Nanobody replacements against a bacterial toxin

The nanobody covers a surface of its target, a bacterial toxin, made up of several beta strands, nearby loops and the N-terminal tail. Exposed hydrophobic side chains lie there among charged ones.

Target sequence: MPPPKIYNWNADKNQLLLKERGISFERIVFEISLGNELDVVLHPNQEKYPGQMISMVEVDGYICAVPFVETDSEIFLKTIIPSRKATKTYRSKS

Starting nanobody: QVQLQESGGGLVQAGGSLRLSCAASRSIDDFRYFNWYRQPPGMQRELVATISRAGSASYADSVKGRFTISRDRARNTVYLQMNSLKPEDTGVYYCNAREYSAPGGVLLTYWGQGTQVTVSS

This is the structural model for those sequences.
Amino acid sequence: MPPPKIYNWNADKNQLLLKERGISFERIVFEISLGNELDVVLHPNQEKYPGQMISMVEVDGYICAVPFVETDSEIFLKTIIPSRKATKTYRSKS
Amino acid sequence: QVQLQESGGGLVQAGGSLRLSCAASRSIDDFRYFNWYRQPPGMQRELVATISRAGSASYADSVKGRFTISRDRARNTVYLQMNSLKPEDTGVYYCNAREYSAPGGVLLTYWGQGTQVTVSS
Repeated sequence: MPPPKIYNWNADKNQLLLKERGISFERIVFEISLGNELDVVLHPNQEKYPGQMISMVEVDGYICAVPFVETDSEIFLKTIIPSRKATKTYRSKS
Repeated sequence: QVQLQESGGGLVQAGGSLRLSCAASRSIDDFRYFNWYRQPPGMQRELVATISRAGSASYADSVKGRFTISRDRARNTVYLQMNSLKPEDTGVYYCNAREYSAPGGVLLTYWGQGTQVTVSS
């Protein structure tokens, strides 16, 4: 079996997000485990952001855009962006 | 175990078209997303297209408007239609897929063996 992947992030960024936006990477991972990742898209500027993808995660009725990169050993979460645009997009499809 | 098999590569003149296939040994609905990567000669792999489980297609700026990713659920296959090909599109094209997480949040990733695309001027 392939080895499992591990979520990781910058701890200082996580604290800042919790303080300023009321949401943490732990909460994002929890919501993904419940099946609340609604979509994944790649970042269109792969020259500037190589390998970067964006997870669209539903949290408390709104959608957070969560940029990440992955390697064979980990999925590194970059930030958490509550998005009115993404919320309109994915709620209108329900 | 999941196997991914790419096919459809070859030699084509600039301006031409190719369609790549990535056949999966299991239902493609079992995966969070499928990606196409390419590796130009002497360079690192680069991500060029993604199709998500929800069916959303997204593209790197370098291929947007020329490449189309799609899927055929009945054939368990993901496609990359490549139009208006340029010499800089030359490389080995790989598909990969990330399994939808098992209980416990573990994500598994599978790679194909690659298919060569060569675009001559």

Every structure and binding outcome here comes from a model, and none is a measurement. Residues are numbered sequentially along each chain, not by an antibody scheme. Each trial alters the parent sequence, meaning the best design so far, and is compared with it.

Trial 1 makes the replacement S56T in CDR2, and the predicted grip on the target is tighter than before. Like serine, threonine hydrogen-bonds to the target's Asp39, but it also rests against that residue, so its extra methyl group plausibly improves the fit. Elsewhere, the binder's Leu107 gains contact with target Lys5, and its Tyr33 loses a hydrogen bond to target Glu70. S56T joins the parent sequence.

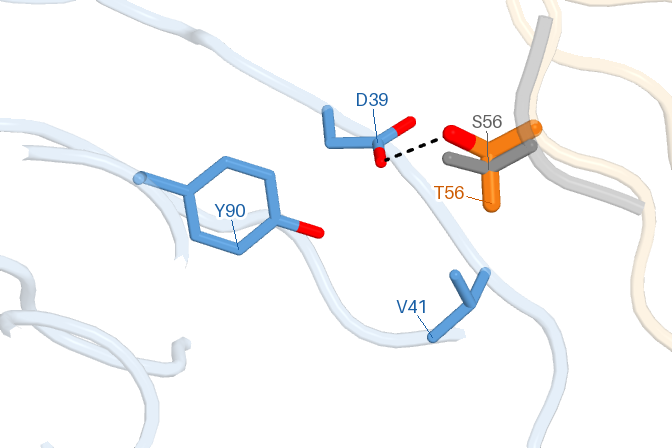
S56T near target Asp39, Val41 and Tyr90, with the old side chain gray, the new one orange and target residues blue. Here and below, any dashes link polar atoms that lie close in one sampled model; the description keeps to bonds found in a majority of the models.

Trial 2 pairs Y33L in CDR1 with Y100N in CDR3. According to the prediction, they make the binder far worse at holding the target, and no reliable complex emerges. In the parent, Tyr33 lies on the target's Val40, Met53 and Phe68, whereas Tyr100 only grazes target Gly35. Losing the aromatic ring over that hydrophobic patch is the likelier cause, though the pair is not separated. Both are discarded.

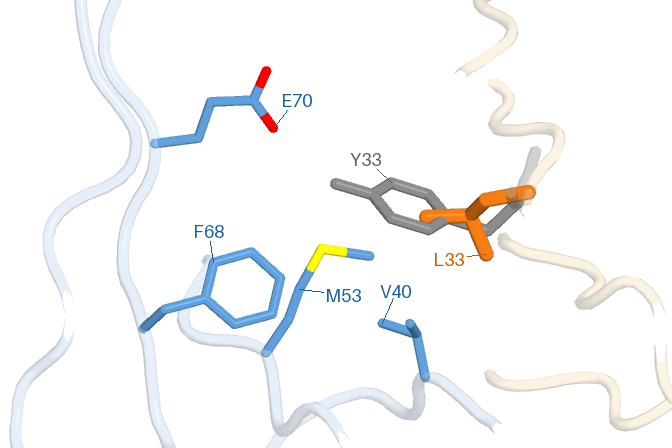
Y33L beside target Val40, Met53, Phe68 and Glu70.

Trial 3 tests N35F in CDR1. With it in place, predicted binding is much weaker than for the parent sequence, and the model cannot place the binder with confidence. Asn35 sits against the target's Met53. Phenylalanine often suits a methionine neighbor, but here it probably lacks room. Asn35 stays.

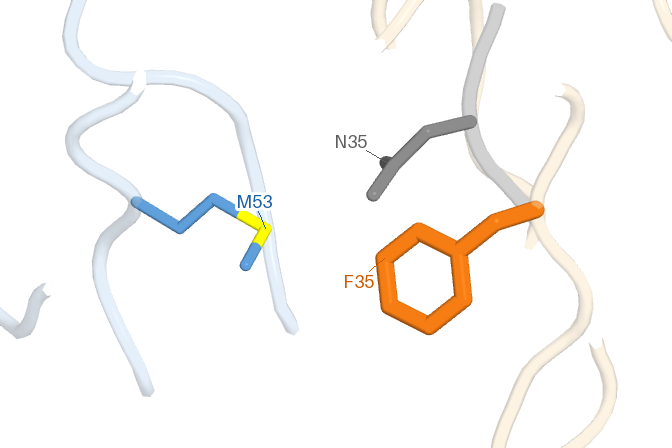
N35F beside target Met53.

In trial 4, L107D in CDR3 produces predicted binding about equivalent to the parent's. Aspartate keeps the backbone hydrogen bond to the target's Lys5 and the contacts with Tyr7 and Ile75, but no longer nestles against Lys5 and Ile6. The binder's Gly105 gains a backbone hydrogen bond to target Tyr7. The backbone at 107 thus seems to matter more than a hydrophobic side chain. L107D is not adopted.

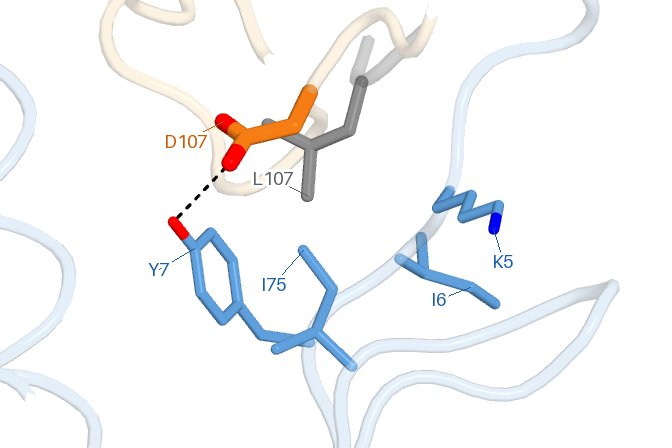
L107D with target Lys5, Ile6, Tyr7 and Ile75.

Trial 5 sets a variant with Y100M and V106T, both in CDR3, against the parent sequence, and its modelled binding is superior. Met100 has no persistent target contact, where tyrosine had only a marginal one, and Thr106 leans on the target's Pro4 as valine did. These contacts do not explain the gain. Both replacements are carried forward.

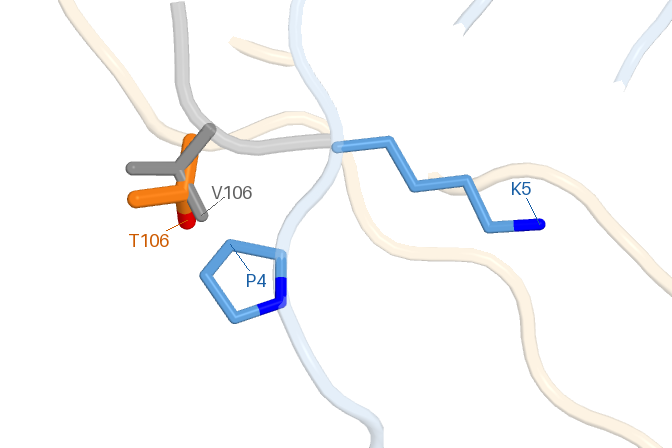
V106T next to target Pro4 and Lys5.

Trial 6 assesses Y33E, S58G, R98N and L107I together, and computed binding is far weaker than the parent's. Glu33 gives up the hydrophobic patch and puts a negative charge near the target's Glu70, while Asn98 trades arginine's salt bridge with Glu70 for a hydrogen bond. Gly58 loses serine's contact with target Val41 and its hydrogen bond to the Leu42 backbone. Ile107 keeps its backbone bond but touches less of the target. Any of these losses could contribute, and the set is dropped.

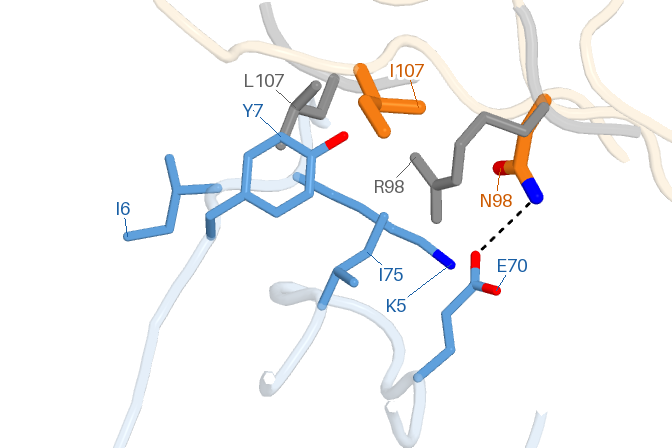
L107I and R98N among target Lys5, Ile6, Tyr7, Glu70 and Ile75.

Trial 7 combines S58M in CDR2 with L107I, and the predicted grip is much looser than before, with no dependable binding position. Methionine is larger than serine and lacks a hydroxyl to offer the backbone of target Leu42. Since position 107 tolerates aspartate, S58M is the stronger suspect, although branched isoleucine could also disturb the loop. Neither is kept.

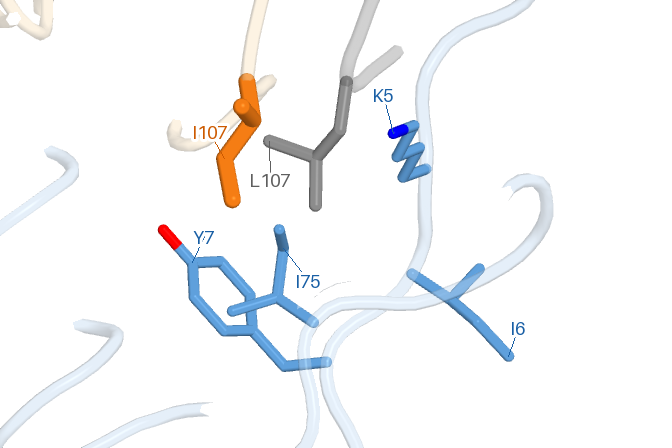
L107I against target Lys5, Ile6, Tyr7 and Ile75.

Trial 8 brings E99L, G105L, L107A and T109S into CDR3, and the prediction is that they make the binder better at holding the target. Leu105 reaches the target's Val29, a hydrophobic contact that glycine lacked. Ala107 retains the backbone bond to target Lys5 and still meets Tyr7 and Ile75. Ser109 preserves threonine's hydrogen bond to target Glu70, and position 99 has no lasting contact either way. Meanwhile the binder's Pro103 settles on target Pro4, its Arg98 is no longer near the like-charged Lys5, and its Leu108 leaves target Pro2. The loop appears to fit better as a whole, with no single replacement earning the credit. All four enter the parent sequence.

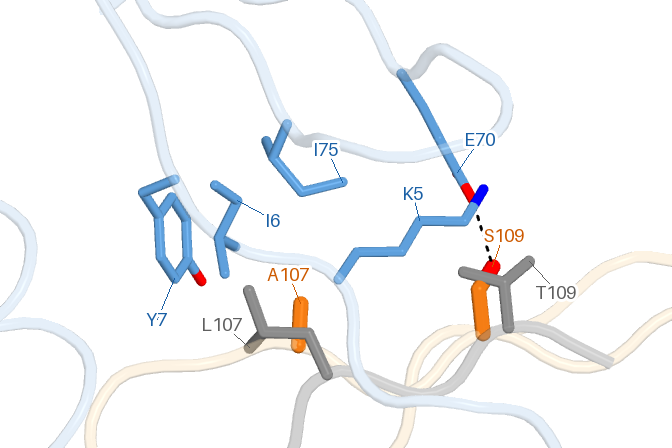
L107A and T109S with target Lys5, Ile6, Tyr7, Glu70 and Ile75.

Trial 9 introduces T56H and S109K, with which predicted binding is much weaker than for the parent sequence. His56 keeps threonine's contacts with target Asp39. Lys109 turns serine's hydrogen bond with target Glu70 into a salt bridge and also reaches Thr71 and Asp72. However, the binder's Pro103 and Thr106 leave target Pro4, and its Leu105 leaves Val29. The new polar contacts may come at the cost of displacing CDR3. The pair is rejected.

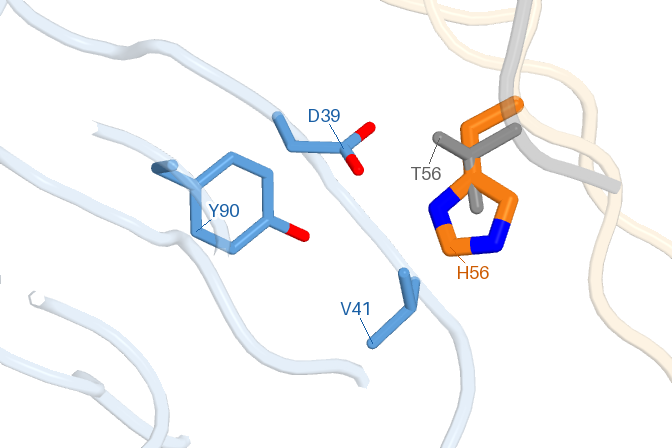
T56H near target Asp39, Val41 and Tyr90.

In trial 10, R32M, S52W, S58I and A107W produce far looser predicted binding, and the model settles on no trustworthy arrangement. Methionine cannot reproduce Arg32's salt bridge to target Glu37 or its hydrogen bond to Tyr7. The serine hydroxyls that bond to target Asp39 and Leu42 are also gone, and two tryptophans replace small residues. Lost polar bonds and crowding are both plausible causes. None is retained.

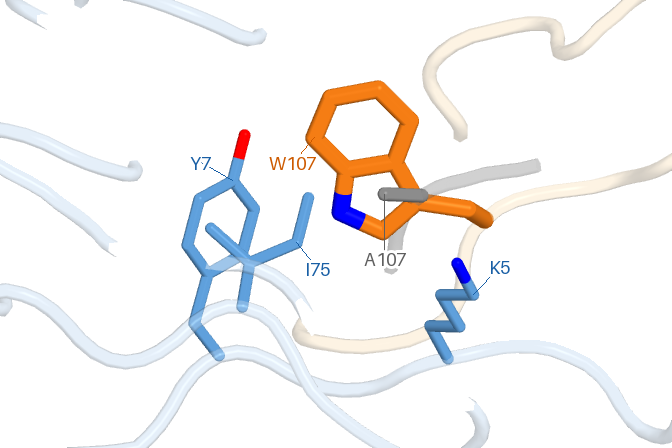
A107W beside target Lys5, Tyr7 and Ile75.

Trial 11 compares a variant carrying S58D and N96R with the parent sequence and finds its modelled binding greatly inferior. Asp58 still bonds to the backbone of target Leu42, and Arg96 forms a salt bridge with target Glu70, which asparagine hardly reached. Yet the binder's Tyr33, Asn35 and Leu47 lose contact with target Phe68, Met53 and Gln46, respectively. The added charges seem to unsettle the central fit. Both are set aside.

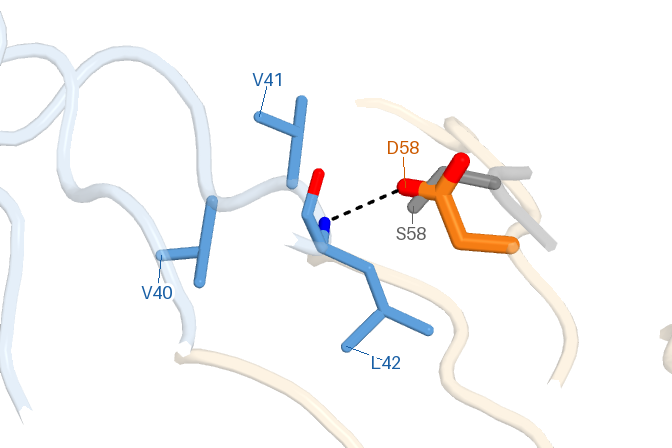
S58D alongside target Val40, Val41 and Leu42.

Trial 12 assesses T50I and S52N in CDR2, and computed binding is much weaker than the parent's. Ile50 keeps target Leu42 but exchanges Met53 for Val40, while Asn52 keeps the hydrogen bond to Asp39 but loses Val40. The binder's Tyr33 and Asn35 again come away from target Phe68 and Met53, suggesting that the larger side chains prop the surfaces apart. The parent is unchanged.

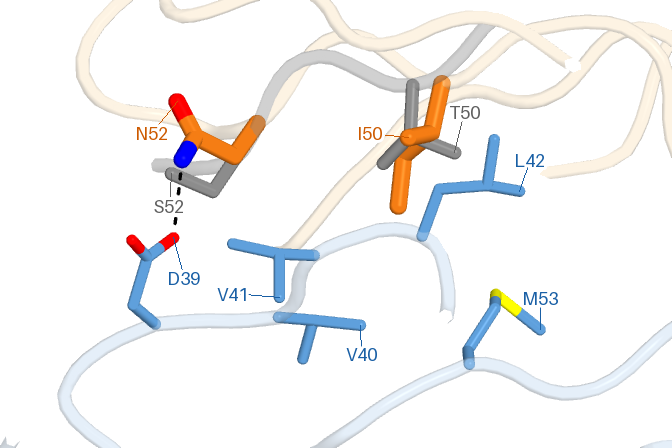
T50I and S52N with target Asp39, Val40, Val41, Leu42 and Met53.

Trial 13 tests T106R, and the predicted grip is looser than before. Arginine still touches the target's Pro4, but the binder's Pro103 loses that residue and its Ala107 loses target Ile75. Although binder Leu105 gains a backbone bond to target Tyr7, the long, charged side chain seems to suit this loop less well than compact valine or threonine. Thr106 stays.

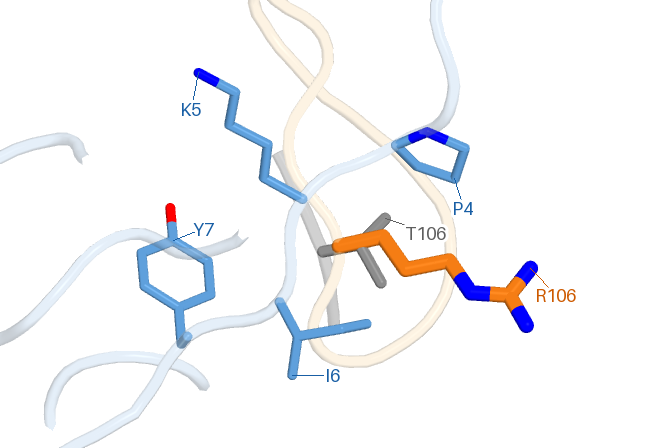
T106R near target Pro4, Lys5, Ile6 and Tyr7.

Trial 14 applies Y33W, S52G, S58M and L108I. By the prediction, they make the binder far worse at holding the target, leaving its placement uncertain. The set enlarges the ring over the hydrophobic patch, removes the hydroxyls that bond to target Asp39 and Leu42, and reshapes the side chain touching target Met1 and Pro4. Their effects cannot be separated, and all are discarded.

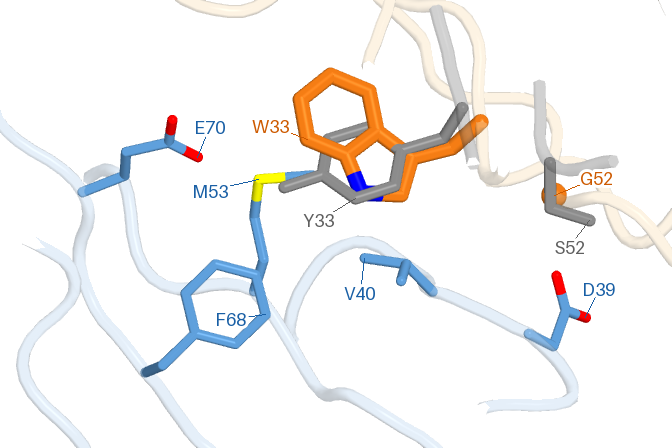
Y33W and S52G among target Asp39, Val40, Met53, Phe68 and Glu70.

Trial 15 places R32Y in CDR1, and predicted binding is weaker than for the parent sequence. Tyrosine rests on target Glu37 and bonds to the backbone of target Ile32, but forfeits arginine's salt bridge and its hydrogen bond to Tyr7. The binder's Arg98 switches to Glu37, abandoning target Glu70 and Ile75. Each glutamate apparently benefits from its own positive partner, and Arg32 is kept.

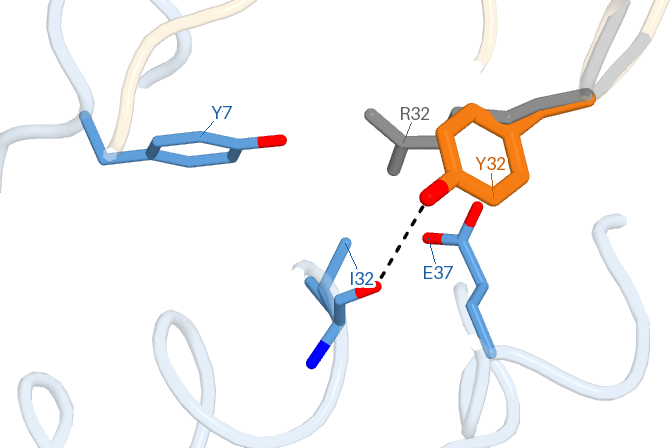
R32Y with target Tyr7, Ile32 and Glu37.

In trial 16, S58Y and P103K produce much looser predicted binding, with the binder docked differently. Tyr58 lies against target Leu42 and Gly51 without serine's backbone hydrogen bond, and Lys103 has no stable contact, where proline met target Pro4. Either change could drive the shift, and neither is adopted.

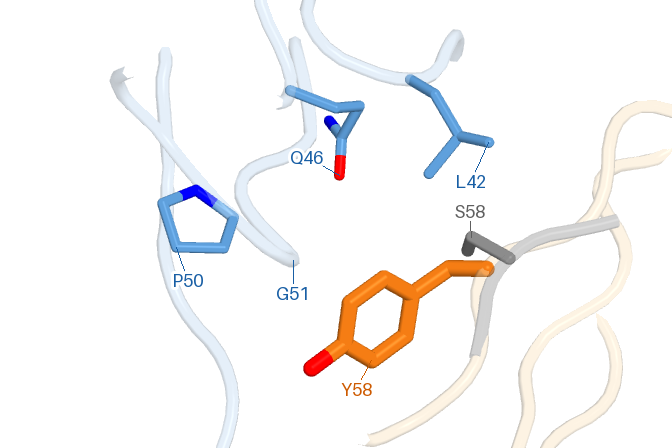
S58Y near target Leu42, Gln46, Pro50 and Gly51, with the old binder laid onto the new pose.

The best design overall is the trial 8 variant, carrying S56T, E99L, Y100M, G105L, V106T, L107A and T109S. Its interface is modelled with confidence, and it is predicted to bind far better than the starting nanobody.

Final nanobody: QVQLQESGGGLVQAGGSLRLSCAASRSIDDFRYFNWYRQPPGMQRELVATISRAGTASYADSVKGRFTISRDRARNTVYLQMNSLKPEDTGVYYCNARLMSAPGLTALSYWGQGTQVTVSS

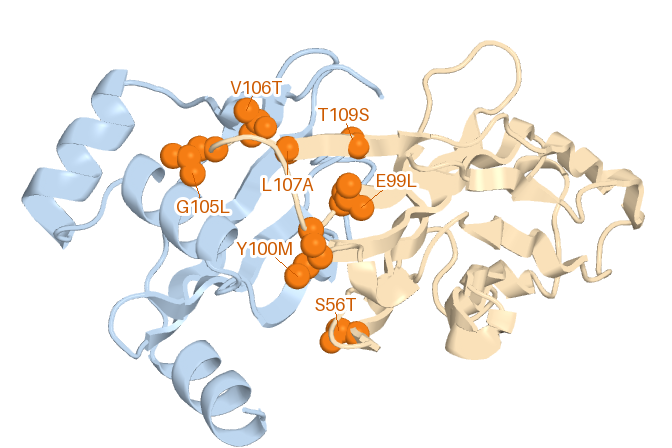
The whole final complex, with the target pale blue, the binder pale orange and side chains that differ from the start as orange spheres.

Against this target, the predictions favor covering the hydrophobic patch around Val40, Leu42, Met53 and Phe68 with the binder's Tyr33, Leu47 and compact Asn35 and Thr50. Small hydroxyl side chains at binder positions 52, 56 and 58 suit target Asp39 and the Leu42 backbone. Every variant that replaces Tyr33, Ser52 or Ser58 fares far worse in the model, though always with other changes present. Binder arginines at 32 and 98 pair with target Glu37 and Glu70.

In CDR3, the predictions favor a backbone hydrogen bond from position 107 to target Lys5, for which alanine suffices, with Pro103 and a compact residue at 106 against target Pro4. The preferred loop also has leucine at 105 reaching target Val29 and serine at 109 bonding to Glu70. They disfavor added bulk at binder positions 35, 50, 52 and 58, the loss of either arginine, and new salt bridges that come at the expense of close hydrophobic contact.